Minibinder Variants Against a Bacterial FAD-Binding FR-Type Domain-Containing Protein

The binder covers a patch of loops, strands and helices on a bacterial FAD-binding FR-type domain-containing protein. Stretches rich in glycine and proline lie beside aromatic rings and charged side chains.

The target sequence is: MAQTIQLLMSTPVTHDTKRLVFTRPDDFDFTPGQGVELAIDLPEWRDEKRPFTPTSLRSDRVLEFTIKGYADHDGMTKKLHTLQPGATLTISEPFGTIAYRGPGVFVAGGAGITPFIAILRELAQAGTIARHSLIFSNKTPANIICQQELMAYLGERCCFTCTGESAPGLASRRVDEKFLAEKISDFGQNFYVCGPPGFTEAVMAALESLGADPQHLVFEE

The starting minibinder, 65 residues long, is: MSVLLEVLEMWAMPEYYYDLRRDFEAYDTNGSGTISREQLKKIVDKYFMLYDVEEIEAEYERALR

A model of the two together, with the target as the first chain:
């Protein structure tokens, strides 16, 4: 059932996204790509459960989440962003959303990058990241979570595209069938897709149209 | 649920649906299922890392066909 975790650190990642680091229960076990439900352990917030994906390594002694928040309303993520170290949350058992199945291409839209951060960090730690690549779509360069870290892992195998703003070294195109055909030469590999439902549906349909095997399409439902 | 709200949820991450819907309903005071472009832009700027308001408007128009 739900367990209690305690906030240790809260630091900005972008102008509206924070890294939140918590204590990790001794018996808490997860696979990178799994999600959990979090709720703030205060009377008025205990029923405000939201799903998030840990971005820490399963070998880490802490749990990390990367969470976009909003400044102007009394929402759960706004409250999360204002918490001080020592604050308590409840955490559910992990549930599977994205399961890593071997080398391939990660295709992320916006906050859909978060399950891939944990997976990519683990691959980098293990020294097995060479046969992986990333296509990461955002509205603006300011939205790109962990850009420098992802570039450090993947180098030229990391493609950032920003649909609402041009920037040096970044593509400025929507991730559609034509874009995918230009960036991908082997449609027999695994494809990991995560983002808003419309993004995921469109990318998966495009990949299938280009010859990807549906059994090698891994997505967050 | 209005067509516009359905489009917003289709193109936003699920962890934001509750708060997005709350904001939409606060703007849609008469229950018409529509909000002003200024209000729509505020929701898009707040909840969307992937799309801007013009892209959401295009998806809305497509959904109305």
């Amino acid at each position: 059932m739900a367990q209690t975790i305690q906030l240790l650190m809260s630091t900005p990642v972008t102008h509206d996204t924070k890294r939140l680091v918590f204590t990790r229960p001794d018996d808490f076990d997860f696979t990178p790509g799994q999600g959990v439900e979090l709720a703030i352990d205060l009377p008025e917030w205990r029923d405000e459960k939201r799903p998030f994906t840990p971005t820490s390594l399963r070998s880490d002694r802490v749990l990390e989440f990367t969470i976009k928040g909003y400044a102007d309303h009394d929402g759960m993520t706004k409250k999360l962003h204002t918490l001080q170290p020592g604050a308590t949350l409840t955490i559910s058992e992990p549930f599977g959303t994205i399961a890593y199945r071997g080398p391939g291409v990660f295709v992320a839209g916006g906050a859909g990058i978060t399950p891939f951060i944990a997976i990519l960090r683990e691959l980098a730690q293990a020294g097995t990241i060479a046969r992986h690549s990333l296509i990461f779509s955002n509205k603006t360069p300011a939205n790109i979570i962990c850009q420098q870290e992802l570039m450090a892992y993947l180098g030229e195998r990391c493609c950032f595209t920003c649909t609402g703003e041009s920037a040096p070294g970044l593509a400025s195109r929507r991730v559609d069938e034509k874009f995918l055909a230009e960036k991908i030469s082997d449609f027999g590999q695994n494809f990991y897709v995560c983002g808003p439902p419309g993004f995921t549906e469109a990318v998966m349909a495009a990949l299938e149209s280009l010859g990807a095997d549906p059994q090698h399409l891994v997505f967050e439902e | 649920m209005s067509v516009l709200l359905e489009v917003l949820e289709m193109w936003a991450m699920p962890e934001y649906y509750y708060d997005l819907r709350r904001d939409f309903e606060a703007y849609d005071t008469n229950g018409s299922g529509t909000i002003s472009r200024e209000q729509l832009k505020k929701i898009v700027d707040k909840y969307f890392m992937l799309y801007d308001v013009e892209e959401i408007e295009a998806e809305y128009e497509r959904a109305l066909r």

All structures and binding outcomes here are computed, not measured. Each design carries mutations made in the incumbent, the best binder so far, which at first is the starting sequence.

If the Glu15Lys design were built, would it bind better than the incumbent? Probably not; it is predicted to fall far short. Glu15, in the binder's second helix, rests against target Pro51 and Phe52, and with lysine no reliable binding arrangement emerges. The reversed charge may be unwelcome near target Arg50.

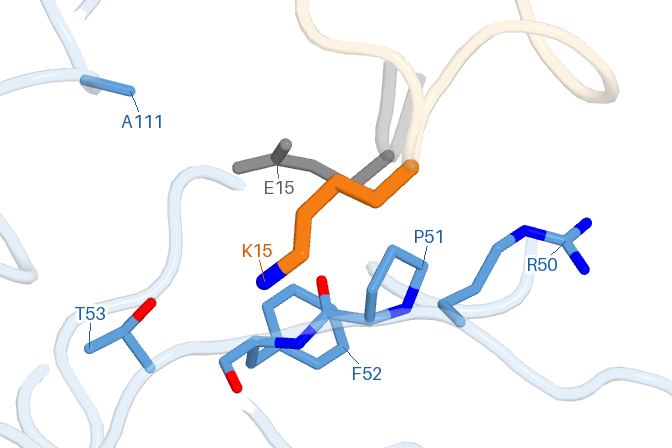
Glu15Lys overlaid on the earlier pose near target Arg50, Pro51 and Phe52, with the old side chain gray, the new one orange and target residues blue. In every panel, a dashed line is a polar contact in that particular model; only those that persist from model to model count as bonds in the text.

Is predicted binding enhanced by Trp11Tyr with Met13Leu? No, it is diminished. Trp11 in the binder's first helix covers target Gly198 and Phe199, while Met13 in the following loop meets target Ala111, Gly112, Gly195 and Pro196. The mutant cannot be placed with confidence. A smaller ring and a branched chain may fit less well, but their effects cannot be separated.

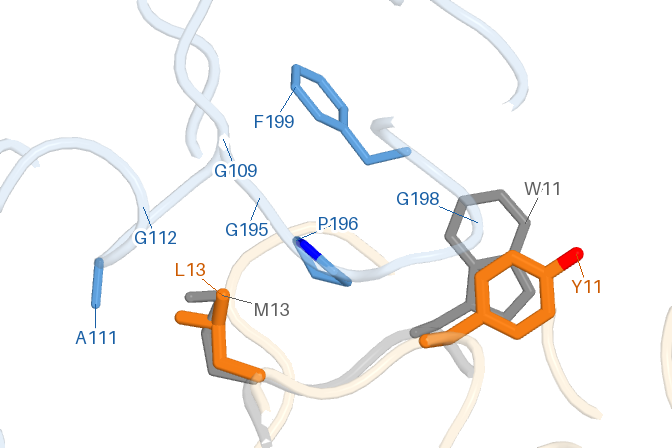
Trp11Tyr and Met13Leu beside target Ala111, Pro196, Gly198 and Phe199.

Is binding expected to survive Met13Ser with Asp23Gly? No, it is sharply reduced, with no convincing pose. Serine probably cannot fill the space Met13 occupies, and glycine removes a side chain touching target His73 while possibly loosening the binder's second helix. Either could be responsible.

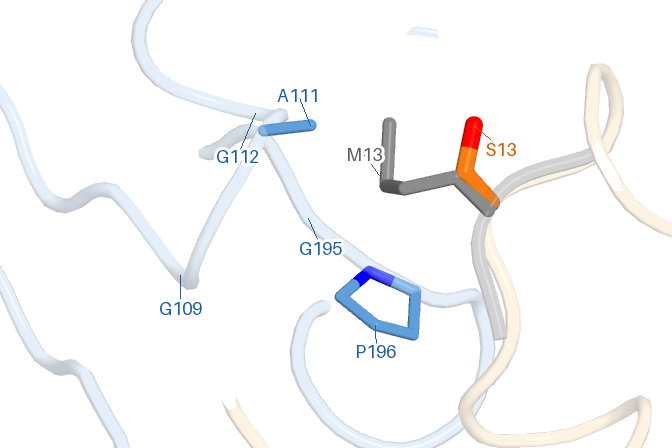
Met13Ser overlaid on the earlier pose, with target Ala111, Gly112, Gly195 and Pro196.

Would a Phe48Asp design outdo the incumbent? Most likely, yes, and by a wide predicted margin. In the loop after the binder's third helix, Phe48 offers only a backbone hydrogen bond to target Lys139. Aspartate puts the side chain to work, forming a salt bridge with target Lys68 and a hydrogen bond to target Asn143. These apparently outweigh the like charge of nearby target Asp16 and the loss of binder Asp19's salt bridge to target Arg50. This design becomes the incumbent.

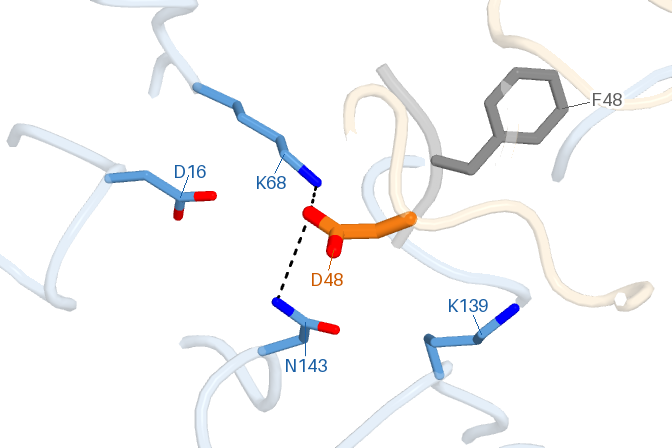
Phe48Asp among target Asp16, Lys68, Lys139 and Asn143.

Does Asp48Pro strengthen modelled binding? No, it weakens it greatly. The links to target Lys68 and Asn143 disappear, and the binder sits differently, with proline only grazing target His73. Proline has no charge to offer and may also distort the loop.

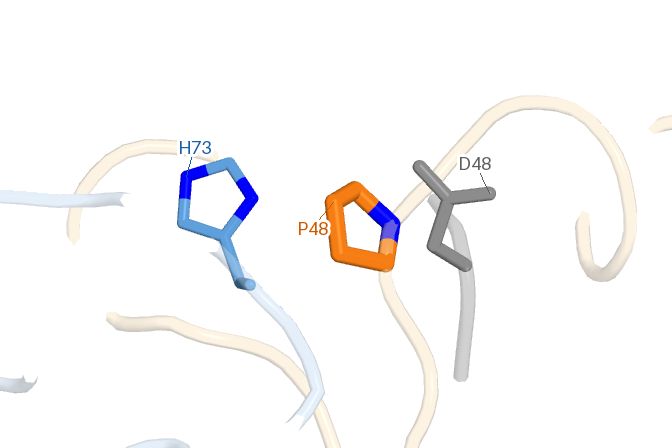
Asp48Pro near target His73, with the old binder overlaid on the new pose.

Is predicted binding preserved with Trp11Val? No, it drops steeply. Tryptophan lies across target Gly198 and Phe199, whereas the valine design finds no dependable pose. Glycine leaves the target's backbone exposed, and a broad ring probably covers it better than a short, branched chain.

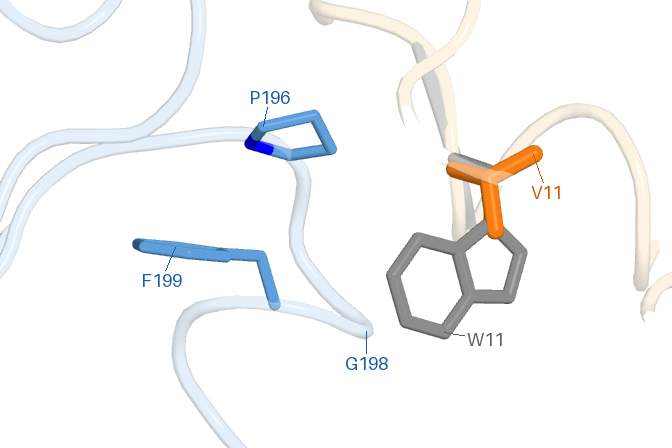
Trp11Val beside target Pro196, Gly198 and Phe199.

Supposing Tyr17Asp were made, would it beat the incumbent? Probably not; its computed binding is far poorer. Tyr17 in the binder's second helix only brushes target Pro197, and aspartate makes no lasting contact. Binder Asp48 also stops packing against target Asn143, but these small changes do not readily explain so large a loss.

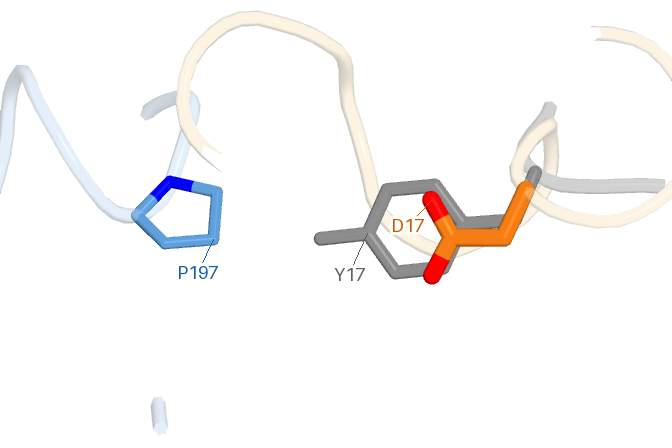
Tyr17Asp near target Pro197.

Is binding predicted to improve with Met10Ala? No, it is much diminished. In the binder's first helix, both residues form a backbone hydrogen bond with target Gly198, but only methionine presses against target Pro197 and Gly198. That packing seems important, and the return of binder Asp19's salt bridge to target Arg50 does not compensate.

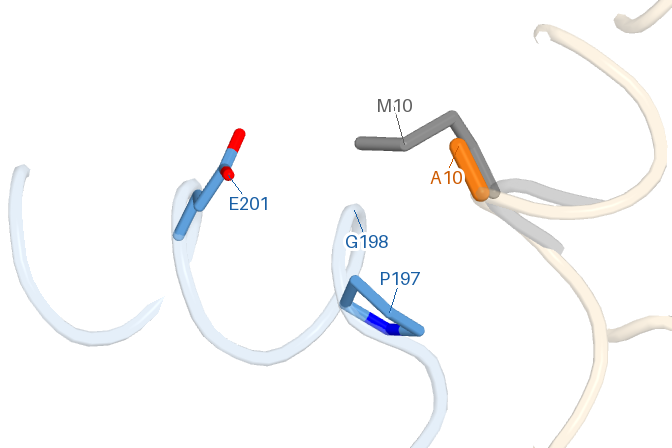
Met10Ala beside target Pro197, Gly198 and Glu201.

Does modelled binding hold up under Asp19Phe with Lys46His? No, it is greatly reduced. Binder position 19, in the second helix, keeps touching target His73 and adds target Gly75. In the third helix, position 46 trades a salt bridge with target Asp72 for a hydrogen bond. Losing that charge pair is a plausible cause, though neither mutation is tested alone.

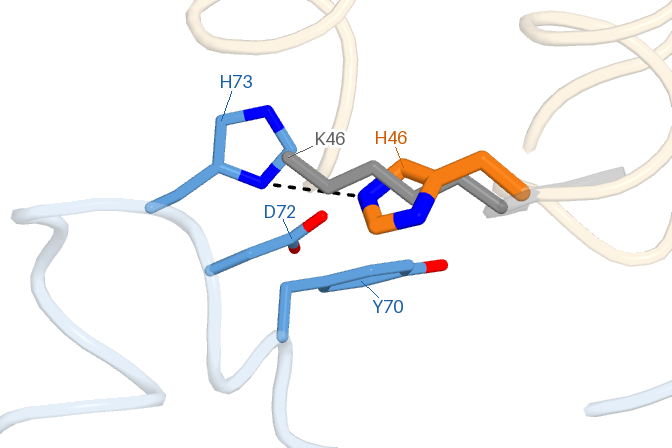
Lys46His beside target Tyr70, Asp72 and His73.

If built, would Tyr16Arg bind better than the incumbent? Probably not; it is predicted to trail badly. Tyr16 in the binder's second helix touches target Lys68, Tyr70 and Thr77 and hydrogen-bonds to the Lys68 backbone. Arginine packs against and hydrogen-bonds to Tyr70 but brings positive charge close to Lys68, which probably repels it.

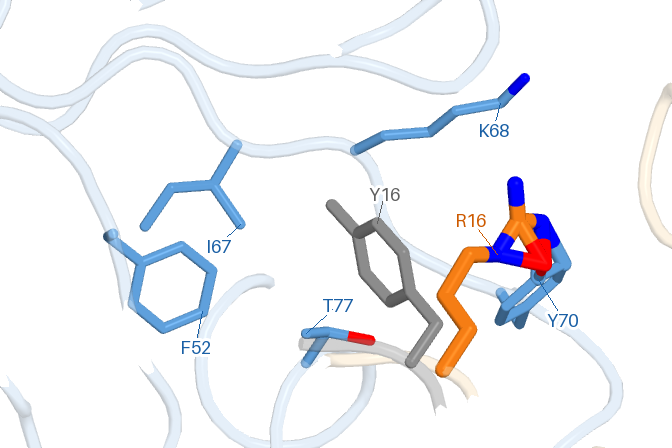
Tyr16Arg among target Lys68, Tyr70 and Thr77.

Does Ala12Arg enhance computed binding? No, it diminishes it severely. Ala12, in the binder's first loop, lightly touches target Pro196 and Pro197, and arginine leaves the binder without a trustworthy placement. A long, charged chain may not fit there, though the contacts do not establish this.

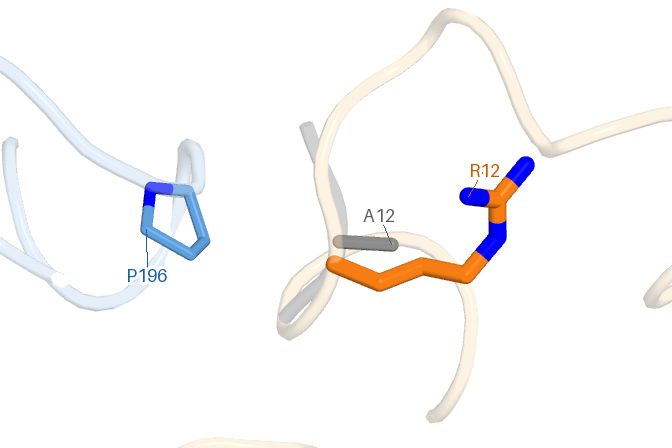
Ala12Arg near target Pro196.

Is predicted binding preserved with Tyr16Ala? It is preserved and improved. Alanine still touches target Tyr70 while giving up target Lys68 and Thr77, and elsewhere binder Asp52 gains a salt bridge with target Arg174. A small, neutral residue may let the binder settle more favorably without the repulsion arginine would bring. Ala16 joins Asp48 in the incumbent.

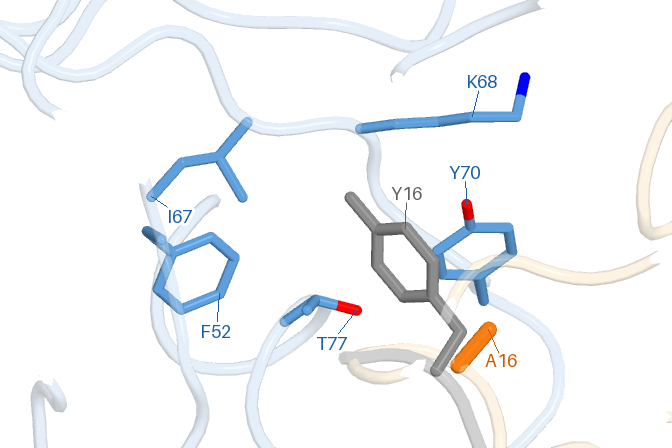
Tyr16Ala among target Lys68, Tyr70 and Thr77.

Would a design combining Glu15Lys and Leu50Phe surpass the incumbent? Probably not; predicted binding is far weaker, with no reliable pose. Binder Glu15 touches target Phe52, and the binder's loop residue Leu50 nestles among target Gly109, Ser137, Asn138 and Phe199. Phenylalanine might crowd that site, but Glu15Lys is already damaging alone in the starting design, so Leu50Phe cannot be judged.

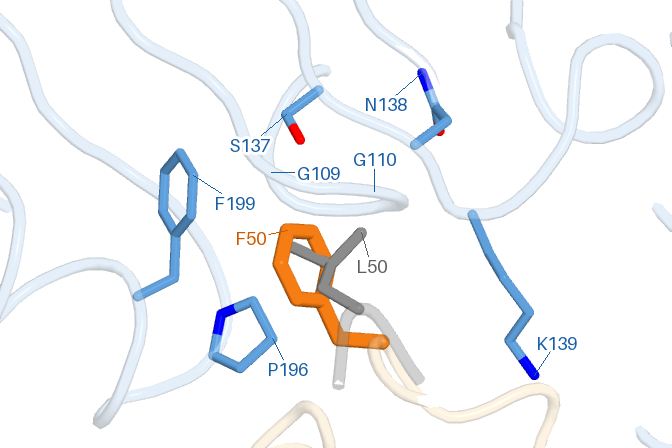
Leu50Phe among target Gly109, Ser137, Asn138 and Phe199.

Is modelled binding enhanced by Asp48Tyr? No, it falls a long way. Tyrosine merely skims target Lys139, forfeiting the salt bridge to target Lys68 and the hydrogen bond to target Asn143. With phenylalanine and proline also faring poorly, this site appears to prefer a small, negative side chain.

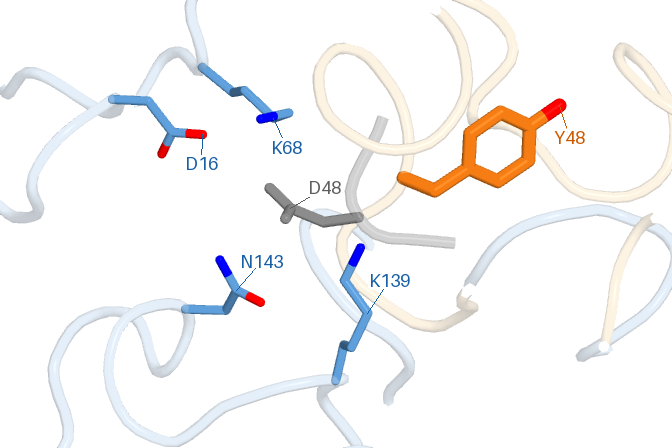
Asp48Tyr among target Asp16, Lys68, Lys139 and Asn143.

Is binding expected to survive Tyr18Trp with Tyr51Val? Yes, and to improve. In the binder's second helix, position 18 shifts from target Arg50 to the target loop of His73, Asp74 and Gly75, which the larger ring may cover well. The binder's loop position 51 stays peripheral, losing a faint contact with target Lys139 and keeping one with target Arg174. Neither mutation can be credited alone, and both pass into the incumbent.

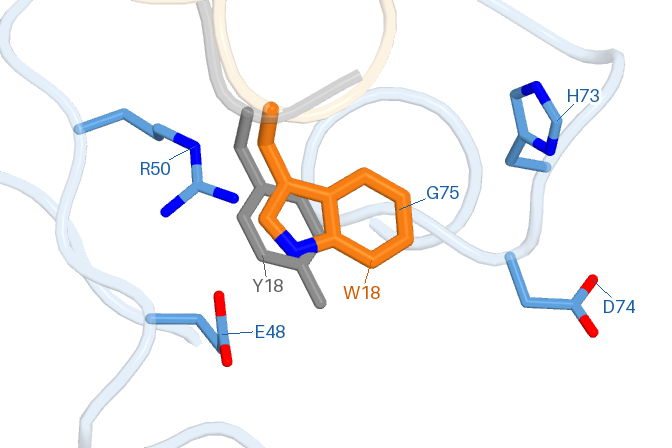
Tyr18Trp with target Arg50, His73, Asp74 and Gly75.

Assuming Val51Gln with Glu55Leu were built, would it beat the incumbent? Probably not; its predicted binding falls short. Glutamine, like valine, hardly reaches target Arg174. In the binder's fourth helix, leucine still leans on that arginine but cannot reproduce Glu55's salt bridge. That loss is the likelier cause, although the pairing leaves it unproven.

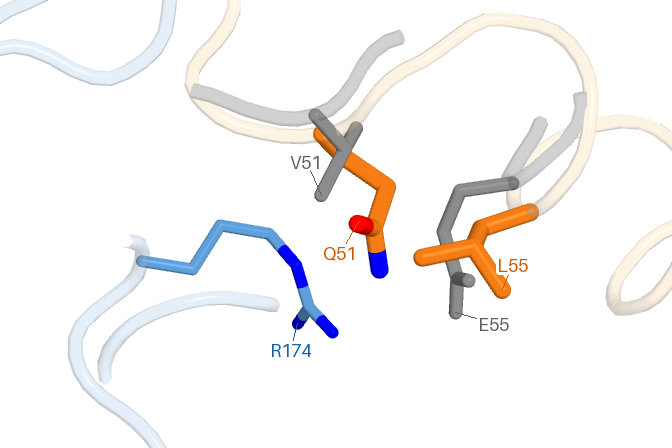
Val51Gln and Glu55Leu near target Arg174.

The best design overall carries Tyr16Ala, Tyr18Trp, Phe48Asp and Tyr51Val. It has a confidently modelled interface and is predicted to bind far better than the start.

Its sequence is: MSVLLEVLEMWAMPEAYWDLRRDFEAYDTNGSGTISREQLKKIVDKYDMLVDVEEIEAEYERALR

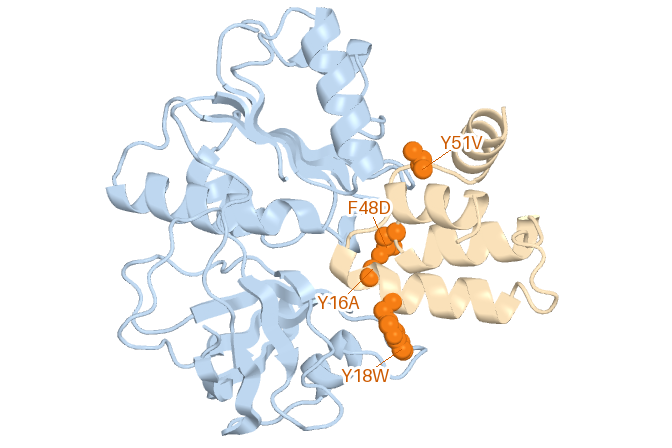
The final complex, with the target pale blue, the binder pale orange and side chains that differ from the start as orange spheres.

The predictions favor a binder that combines nonpolar packing with matched charges. Binder Met10 and Trp11 cover the target from Pro197 to Phe199 and appear to need large side chains, while binder Met13 and Leu50 add nonpolar contacts nearby. Aspartate is strongly preferred at binder position 48, facing target Lys68 and Asn143, and alanine is the best residue tried at position 16, against target Tyr70. Paired mutations give more tentative support to binder Trp18 with Val51, and to binder Lys46 and Glu55 opposite target Asp72 and Arg174. On the binder, the predictions argue against positive charge at positions 12, 15 and 16, aspartate in place of Tyr17, smaller side chains at 10 and 11, and aromatic residues or proline at 48.